Antibody substitutions against an Alloscardovia thiamine-binding protein domain

The surface covered by this binder is mostly helical, mixing tyrosines, aliphatic side chains and charged groups, with a short loop alongside. It belongs to a thiamine-binding protein domain-containing protein from Alloscardovia, and the binder is an antibody Fv.

Target sequence: MNNCSIAIQVLPMKVSDYIPDIDRVIYYLQDRFPDAQVTPFETVIEGEYDECMDALRQCALIASEHGSDDIIVNAKIAYGQILTSEEKTSKFMK

Starting design: VH: EVQLQQSGPELVQPGASVKISCKTSGYTFTSGWMHWVKQSHGKSLEWIGGIRFQNGETSYKQSFKDKATLTVDKSSSTAYMELNSLTSEDSAVYYCATNSGRYWGQGTLVTVSA VL: DILLTQSPAILSVSPGERVSFSCRASQSIVIPPHWFQQRINGSPRLLIEYANKLGSGIPSRFSGSGSGTDFTLTINSVESEDIADYYCQQTYDMKVTFGSGTKLEIK

Modelled complex:
């Protein structure tokens, strides 16, 4: 039973060409959470709390793989009996 | 259940090309990657490359950049690998697999000549 | 590019023994590696993902550990059905590398 959702935004602060760093993070999140939702601002994952938190822990490390430094990770964490991403957005779907 | 079904064995002549298919069922890859792996008889696994279903983005092992071409058809949930200019060194079993290796195809035997 | 060195190339053990497979990366890796089993004439099968997460349907006698450059697959009590080749695999910069493999033989 999924009891966690995290919206993750990774911000490498010291590089002008940060897209490759973000792409590696998204690749990892999509691999680990096949239902991950990618938006212009963040990637939303859903799963068990420990799995979601372990993935969150990895994001800055993955973003820094090519030497980027000063990584900010913004996260919104929901825990417990939560609405799924579809349930949260269903009234806005066309 | 998720299945990766590959096209059947190929017997081809040197210099020819071959196109191998990998059709997914039971799970649609909307955001994932499909990878291709070579295994010559009695040898280890060798990654060829991968392709993102969503947008066709590819990543190749350098030694395969001029040998293999990866494509996807999202409407049929099928990934393809084309091998060109075949030589006897290309004789192998070729696998498709998900990016984490949770699912593998059954393998496609390619035999070049003889 | 990151190289994965598996040692030894062949492990020969008796049924019921504990066995460990070594995978060493040429540099520290961030995304923890996966482990695969391949029986003769079979497709590879995922055993462990992300270094220590047991794959779906995999017996609990398999486990994984390690971090940085040194990773281990362990079978705590080897069974005859475990005769196979074992591979580690990692991802760096959206490119994949497999180790050279370790063959498990049962005496």
């Amino acid at each position: 039973m999924n009891n966690c959702s995290i919206a993750i935004q990774v911000l490498p602060m010291k590089v002008s060409d940060y897209i490759p760093d973000i792409d590696r993070v998204i690749y990892y999140l999509q691999d680990r959470f096949p239902d991950a939702q990618v938006t212009p601002f963040e990637t939303v994952i859903e799963g068990e709390y420990d799995e979601c938190m372990d993935a969150l822990r990895q994001c800055a490390l993955i973003a820094s793989e090519h030497g980027s430094d000063d990584i900010i990770v913004n996260a919104k964490i929901a825990y417990g009996q939560i609405l799924t991403s579809e349930e949260k957005t269903s009234k806005f779907m066309k | 259940e998720v299945q990766l079904q590959q096209s059947g064995p190929e017997l081809v002549q040197p210099g020819a090309s071959v196109k191998i298919s990998c059709k997914t069922s039971g799970y649609t890859f909307t955001s994932g990657w499909m990878h291709w792996v070579k295994q010559s008889h009695g040898k280890s696994l060798e990654w060829i490359g991968g392709i993102r279903f969503q947008n066709g983005e590819t990543s190749y092992k350098q030694s395969f950049k001029d040998k293999a071409t990866l494509t996807v058809d999202k409407s049929s949930s099928t990934a393809y690998m084309e091998l060109n200019s075949l030589t006897s060194e290309d004789s192998a079993v070729y696998y498709c697999a998900t990016n984490s290796g949770r699912y593998w195809g059954q393998g496609t035997l390619v035999t070049v000549s003889a | 590019d990151i190289l994965l060195t598996q040692s030894p190339a062949i492990l020969s053990v008796s049924p019921g023994e504990r066995v460990s497979f070594s995978c060493r990366a040429s540099q520290s890796i961030v995304i923890p590696p996966h482990w695969f089993q391949q029986r003769i004439n079979g497709s590879p099968r995922l055993l462990i993902e992300y270094a220590n997460k047991l794959g779906s349907g995999i017996p609990s006698r398999f486990s994984g550990s390690g971090s940085g450059t040194d990773f281990t697959l362990t079978i705590n009590s080897v069974e005859s059905e475990d005769i196979a080749d074992y591979y580690c695999q990692q991802t760096y910069d959206m490119k994949v590398t497999f180790g050279s493999g370790t063959k498990l033989e049962i005496k």

All structures and outcomes here are computed, so each verdict reflects a modelled interface and not a laboratory measurement. Numbering runs sequentially along each chain. Binder residues are marked heavy or light, and unmarked residues belong to the target. Each mutant is made from, and compared with, the working design, meaning the best one so far.

1. What does heavy R102→N + light I31→S do, given that the arginine grazes target D31, R32 and P34 and the isoleucine rests against Y28 and I62? The pair is predicted to be severely damaging. No reliable pose emerges, so the new contacts are unknown. Losing hydrophobic contact could matter, but so could losing the arginine.

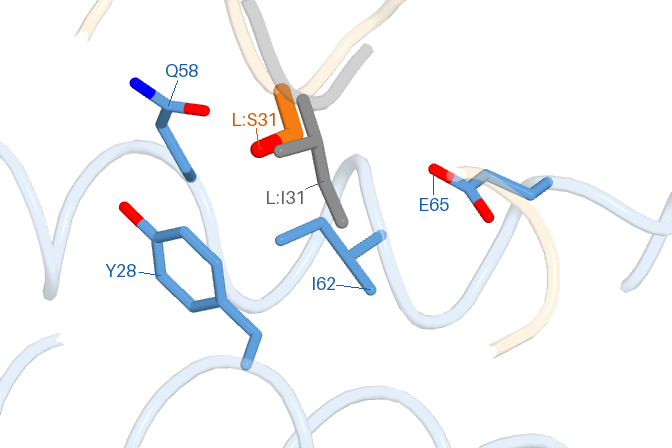
Light I31→S near target Y28, Q58, I62 and E65, with the old side chain gray, the new one orange and target residues blue. The close-ups each come from a single predicted structure, whose polar contacts are dashed; some don't hold up in repeat predictions, and the text doesn't count them.

2. Light P32 brushes Q58, while light Y50 lies against Y28 and R32. How does light P32→V + light Y50→H fare? It is predicted to be tolerated, without gain, and is not kept. The valine has no lasting contact, and the histidine gives up Y28 but hydrogen-bonds to R32. That bond may offset the losses, which include the heavy S100 backbone bond to D31.

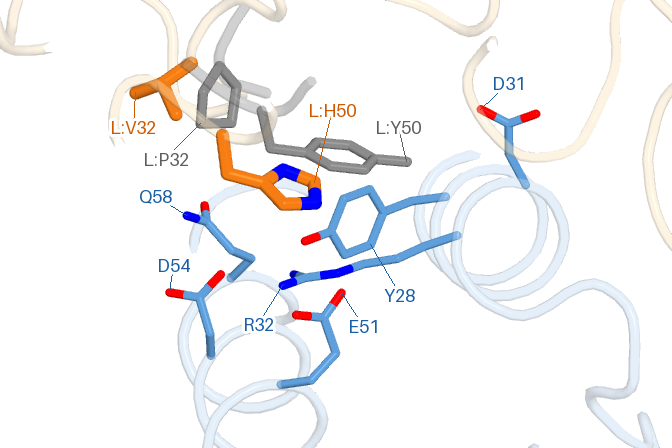
Light P32→V + light Y50→H with target Y28, R32 and Q58.

3. What follows from heavy N99→G + light K53→D, where the asparagine just reaches D31 and the lysine forms a salt bridge with E51? This mutant is a far poorer predicted binder. It has no dependable pose to inspect. An aspartate facing E51 would plausibly turn attraction into repulsion, though the glycine's effect cannot be separated out.

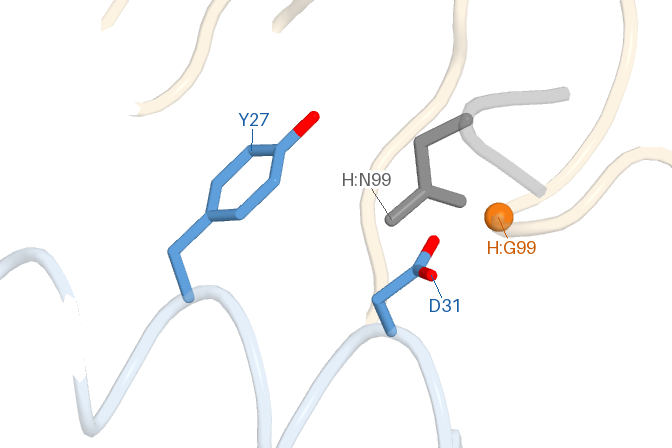
Heavy N99→G with target Y27 and D31.

4. Light Y50 contacts Y28 and R32, and light T91 sits against target Y27. What happens with light Y50→F + light T91→K? The pair is predicted to diminish binding. The phenylalanine keeps both partners, while the lysine trades the Y27 contact for a salt bridge with D31. Fitting a long, charged side chain here may cost more than the bridge returns.

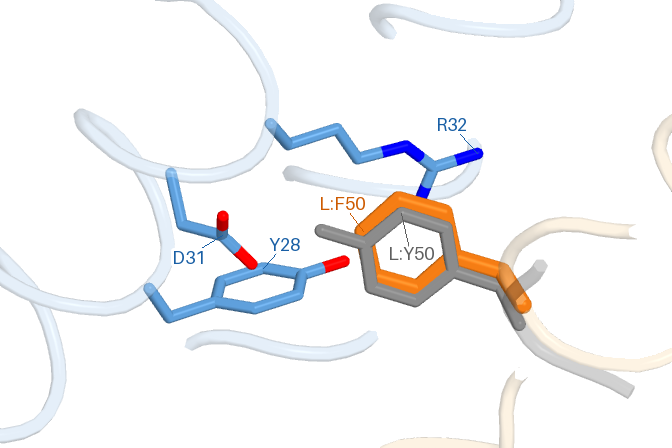
Light Y50→F with target Y28, D31 and R32.

5. In CDR-H1, heavy Y27 leans on P34. Does heavy Y27→L make a difference? Predicted binding is about the same, so the starting design stays. The leucine makes no persistent contact, and heavy S100 loses its backbone bond to D31, which suggests that the ring's contact with P34 contributes little.

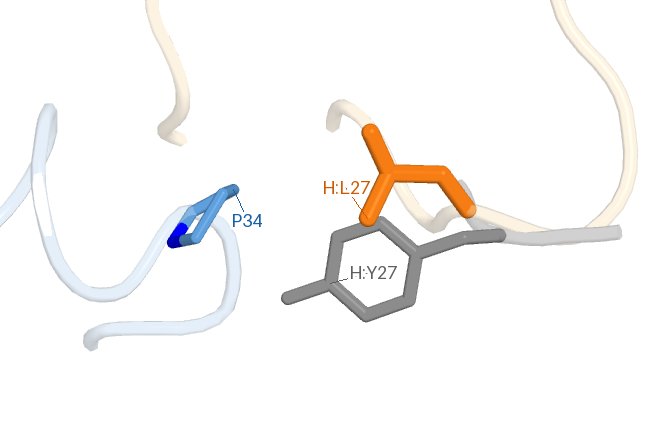
Heavy Y27→L beside target P34, with the old binder laid onto the new pose.

6. In CDR-L3, light Y92 touches E65 and light D93 hydrogen-bonds to H66. What comes of light Y92→I + light D93→E? The result is a poorer predicted binder. The isoleucine scarcely reaches E65, and the glutamate lies against R24 instead of H66. Together they appear to loosen the loop's hold on this patch.

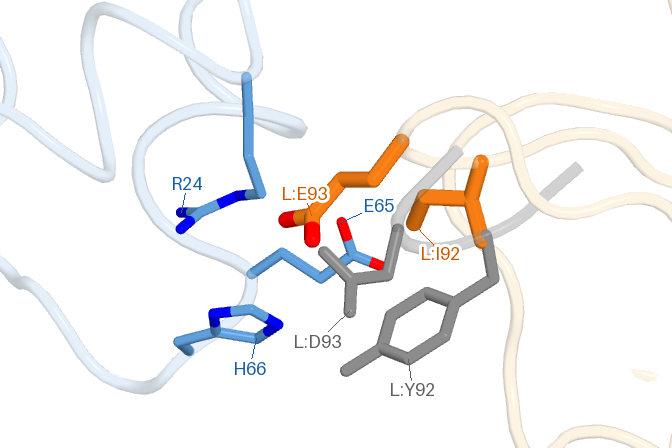
Light Y92→I + light D93→E with target R24, E65 and H66, the old binder overlaid on the new pose.

7. Heavy S100 in CDR-H3 hydrogen-bonds to D31 through its backbone. What is the effect of heavy S100→A? It is predicted to boost binding and enters the working design. The bond now runs from backbone to backbone, and light D93 gains a salt bridge with R24. Removing the hydroxyl may let the loop settle more favorably.

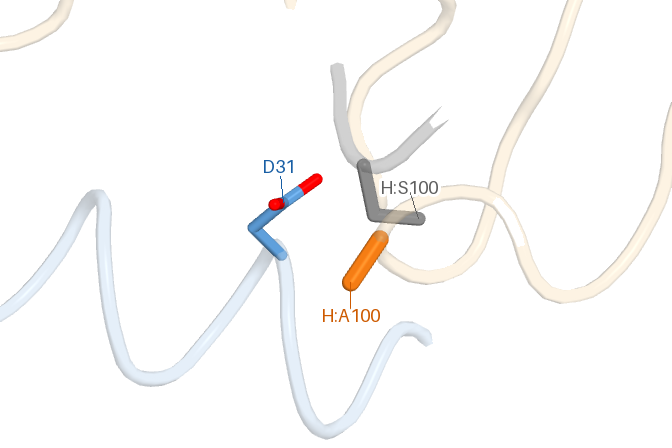
Heavy S100→A beside target D31.

8. How does light Y50→F fare alone, when the CDR-L2 tyrosine rests against Y28 and R32? It is predicted to be tolerated, but is not carried forward. The ring keeps both partners while contacts elsewhere come and go, so the hydroxyl seems dispensable. This points to light T91→K as the likelier problem in mutant 4.

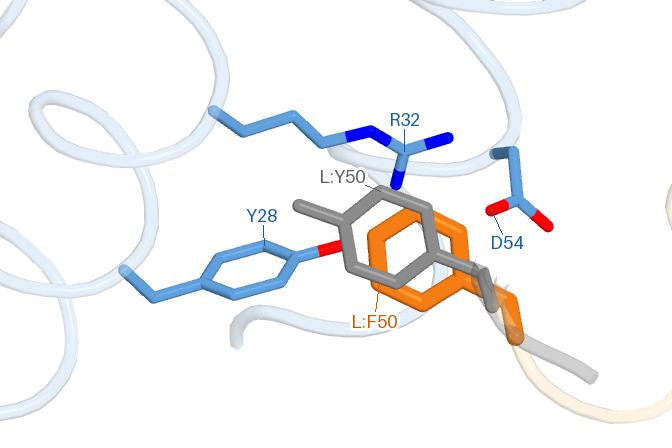
Light Y50→F with target Y28, R32 and D54.

9. Heavy R102 now forms a salt bridge with E51 and bonds to the backbone of R32, despite their like charges. Light Y92 touches E65 and hydrogen-bonds to H66. What does heavy R102→L + light Y92→F do? It is predicted to diminish binding sharply. The leucine loses steady contact, and the phenylalanine stays in place without the hydrogen bond. The two interactions gained in mutant 7 also vanish, so the combined loss of polar contacts is a likely cause.

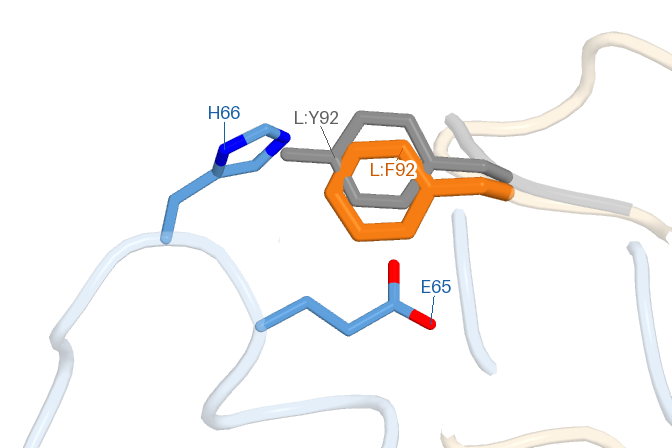
Light Y92→F with target E65 and H66.

10. Heavy T30 in CDR-H1 only skims P34 and D35. What about the similarly shaped heavy T30→V? It is predicted to be damaging. The valine skims the same residues plus Q37, which explains little. Indirect effects may count, since heavy A100 alters its bond to D31 and light Y92 loses its bond to H66.

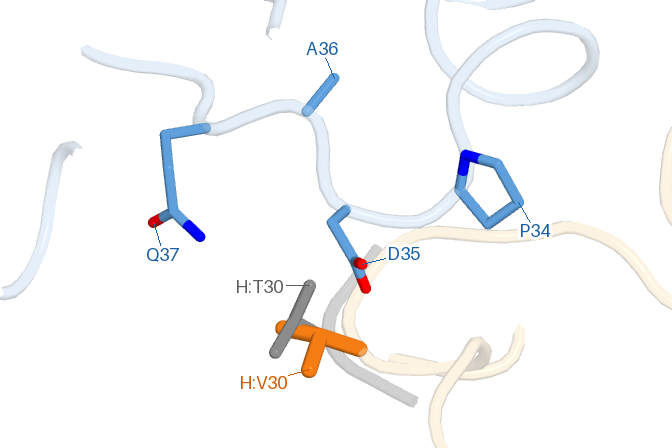
Heavy T30→V with target P34, D35, A36 and Q37.

11. Heavy R52 in CDR-H2 hydrogen-bonds to Q30, as light Y92 does to H66. How does heavy R52→Y + light Y92→F compare? It is a poorer predicted binder. The new tyrosine preserves the Q30 contacts, but the phenylalanine touches only E65. Losing its hold on H66, along with heavy-chain bonds to the A36 and D31 backbones, may explain the decline.

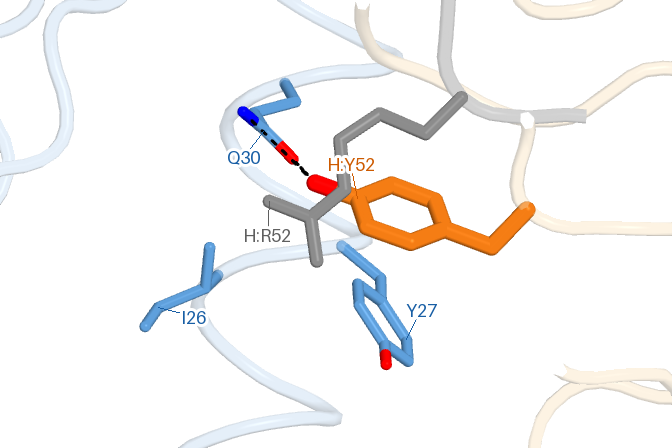
Heavy R52→Y with target I26, Y27 and Q30.

12. Heavy N99 in CDR-H3 sits against P34. What does a larger side chain, heavy N99→Y, bring? The substitution is predicted to diminish binding. The tyrosine still meets P34, and heavy Y27 even gains a hydrogen bond to D35, so the contacts do not explain the result.

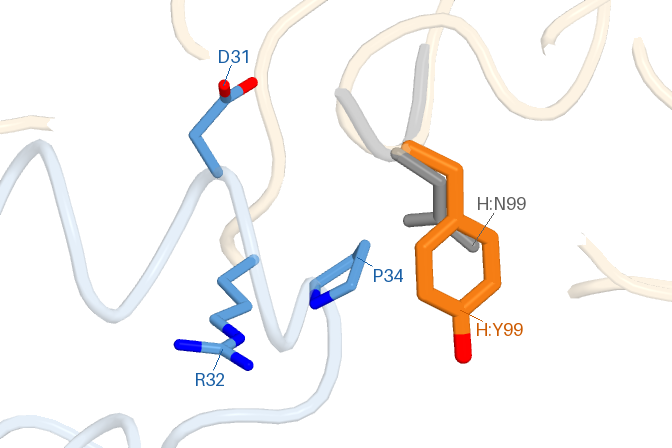
Heavy N99→Y with target D31, R32 and P34.

13. With heavy R52 bonded to Q30 and light V96 in CDR-L3 grazing target Y27, what follows from heavy R52→Y + light V96→R? The pair is predicted to be advantageous, and both join the working design. The tyrosine maintains the Q30 contacts, and the new arginine forms a salt bridge with D31. That bridge plausibly outweighs several polar contacts lost elsewhere, although neither substitution is tested alone.

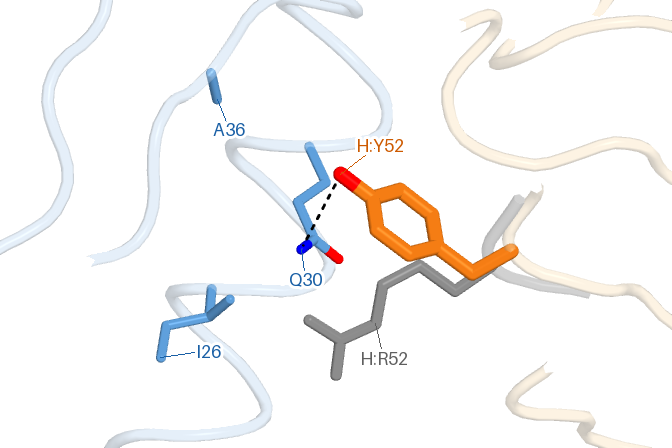
Heavy R52→Y with target I26, Q30 and A36.

14. Heavy T30 now hydrogen-bonds to D35, and light V30 in CDR-L1 nestles against L61, I62 and E65. What results from heavy T30→V + light V30→R? Predicted binding is essentially unchanged, and neither is kept. The new valine loses D35, while the arginine gives up I62 but bonds to S64 and the L61 backbone. Gains and losses may roughly cancel.

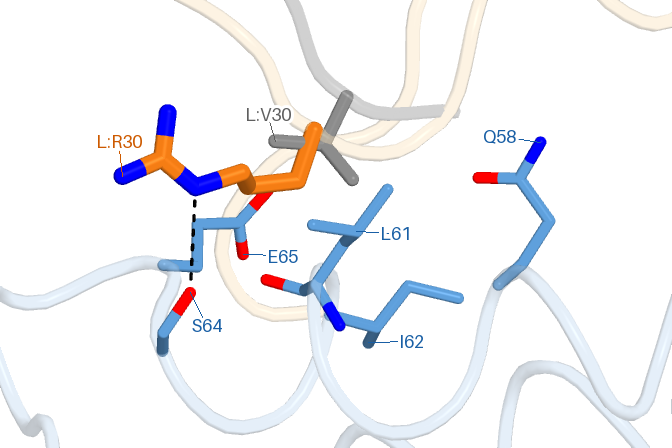
Light V30→R with target L61, I62, S64 and E65.

15. Heavy S31 lightly touches P34, and light K95 has no regular target partner. How does heavy S31→N + light K95→P turn out? It is predicted to be damaging. The asparagine reaches D35 and bonds to the A36 backbone, while the proline stays off the target. Proline may reshape CDR-L3, since neighboring light M94 loses target Y27, but the two effects are not separated.

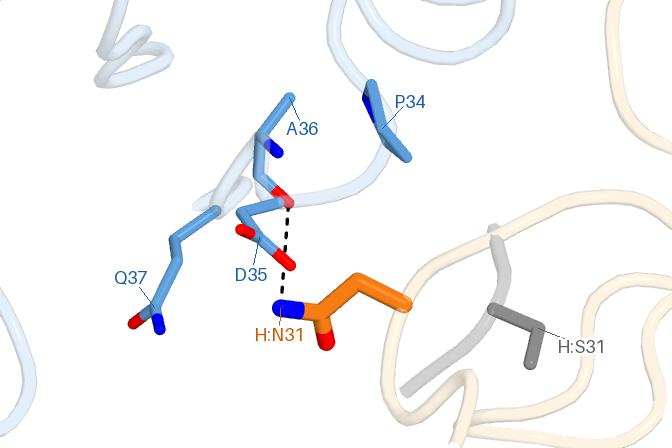
Heavy S31→N with target P34, D35, A36 and Q37, the old binder overlaid on the new pose.

16. Heavy W33 lies against target Y27 and hydrogen-bonds to Q30, while heavy H35 bonds to D31. What does heavy W33→M + heavy H35→N do? The mutant is a poorer predicted binder. The methionine merely brushes D31, and the asparagine finds no steady partner. Heavy Y52 and heavy N55 pick up target Y27, but apparently cannot replace what the two rings supplied.

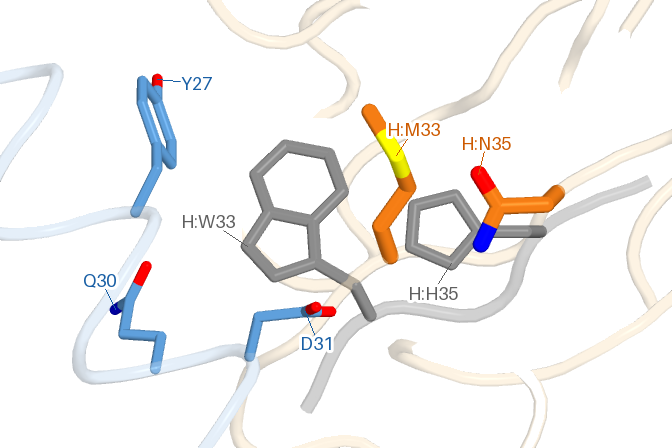
Heavy W33→M + heavy H35→N with target Y27, Q30 and D31.

17. Heavy S31 grazes P34, and heavy N99 rests against D31 and P34. What comes of heavy S31→N + heavy N99→G? The pair is predicted to boost binding and is carried forward. The new asparagine bonds to the A36 backbone and, through its own backbone, to Q30. The glycine hardly touches D31 but may make room, as heavy A100 now lies against D31 and heavy R102 bonds to that residue's backbone. Both substitutions appeared in poorer mutants, so their partners or the surrounding design seem to matter.

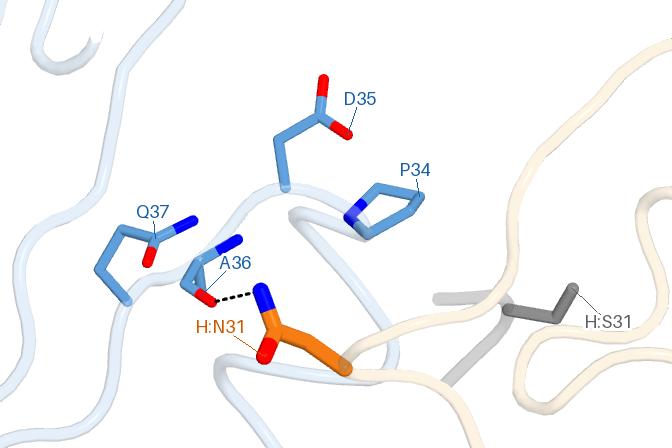
Heavy S31→N near target P34, D35, A36 and Q37, with the old binder laid onto the new pose.

18. Light P32 in CDR-L1 just reaches Q58. What does light P32→V do on its own? It is predicted to diminish binding and is not kept. The valine gains contact with Y28, but light I31 loses I62 and light V30 loses its backbone bond to Q58. Proline may help position those neighbors in this design, though the same substitution is tolerated within mutant 2.

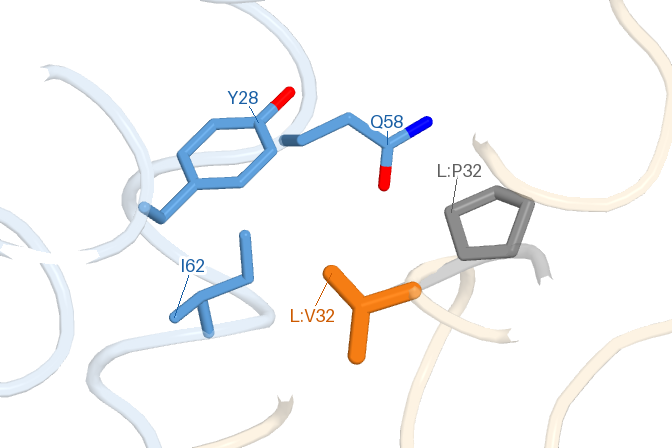
Light P32→V with target Y28, Q58 and I62.

The best design overall is mutant 17, carrying heavy S31→N + heavy R52→Y + heavy N99→G + heavy S100→A + light V96→R. It is a far better predicted binder than the start, with an interface modelled at moderate confidence.

Final design: VH: EVQLQQSGPELVQPGASVKISCKTSGYTFTNGWMHWVKQSHGKSLEWIGGIYFQNGETSYKQSFKDKATLTVDKSSSTAYMELNSLTSEDSAVYYCATGAGRYWGQGTLVTVSA VL: DILLTQSPAILSVSPGERVSFSCRASQSIVIPPHWFQQRINGSPRLLIEYANKLGSGIPSRFSGSGSGTDFTLTINSVESEDIADYYCQQTYDMKRTFGSGTKLEIK

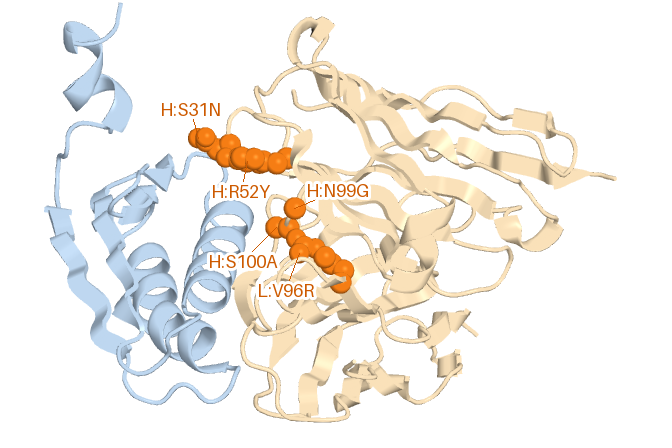
The whole final complex, with the target pale blue, the binder pale orange and side chains that differ from the start as orange spheres.

The predictions favor a binder that surrounds target Q30 and D31. Heavy N31, heavy W33 and heavy Y52 supply hydrogen bonds to Q30. D31 takes a positive partner at light 96, while small residues at heavy 99 and 100 accompany an arginine at heavy 102 that bonds to the target backbone.

Along the helices, they favor a hydrophobic residue at light 31 against Y28 and I62, a ring at light 50, a positive charge at light 53 facing E51, and a tyrosine at light 92 bonding to H66. Much of this evidence comes from paired substitutions, so individual contributions remain uncertain. Heavy 27 and light 30 appear more forgiving.

The predictions argue against tyrosine at heavy 99, a lone valine substitution at heavy 30 or light 32, and removing the rings at heavy 33 and 35 together. More tentatively, they disfavor an acid at light 53, lysine at light 91 and proline at light 95. A new contact alone does not ensure better predicted binding, so each needs weighing against what shifts around it.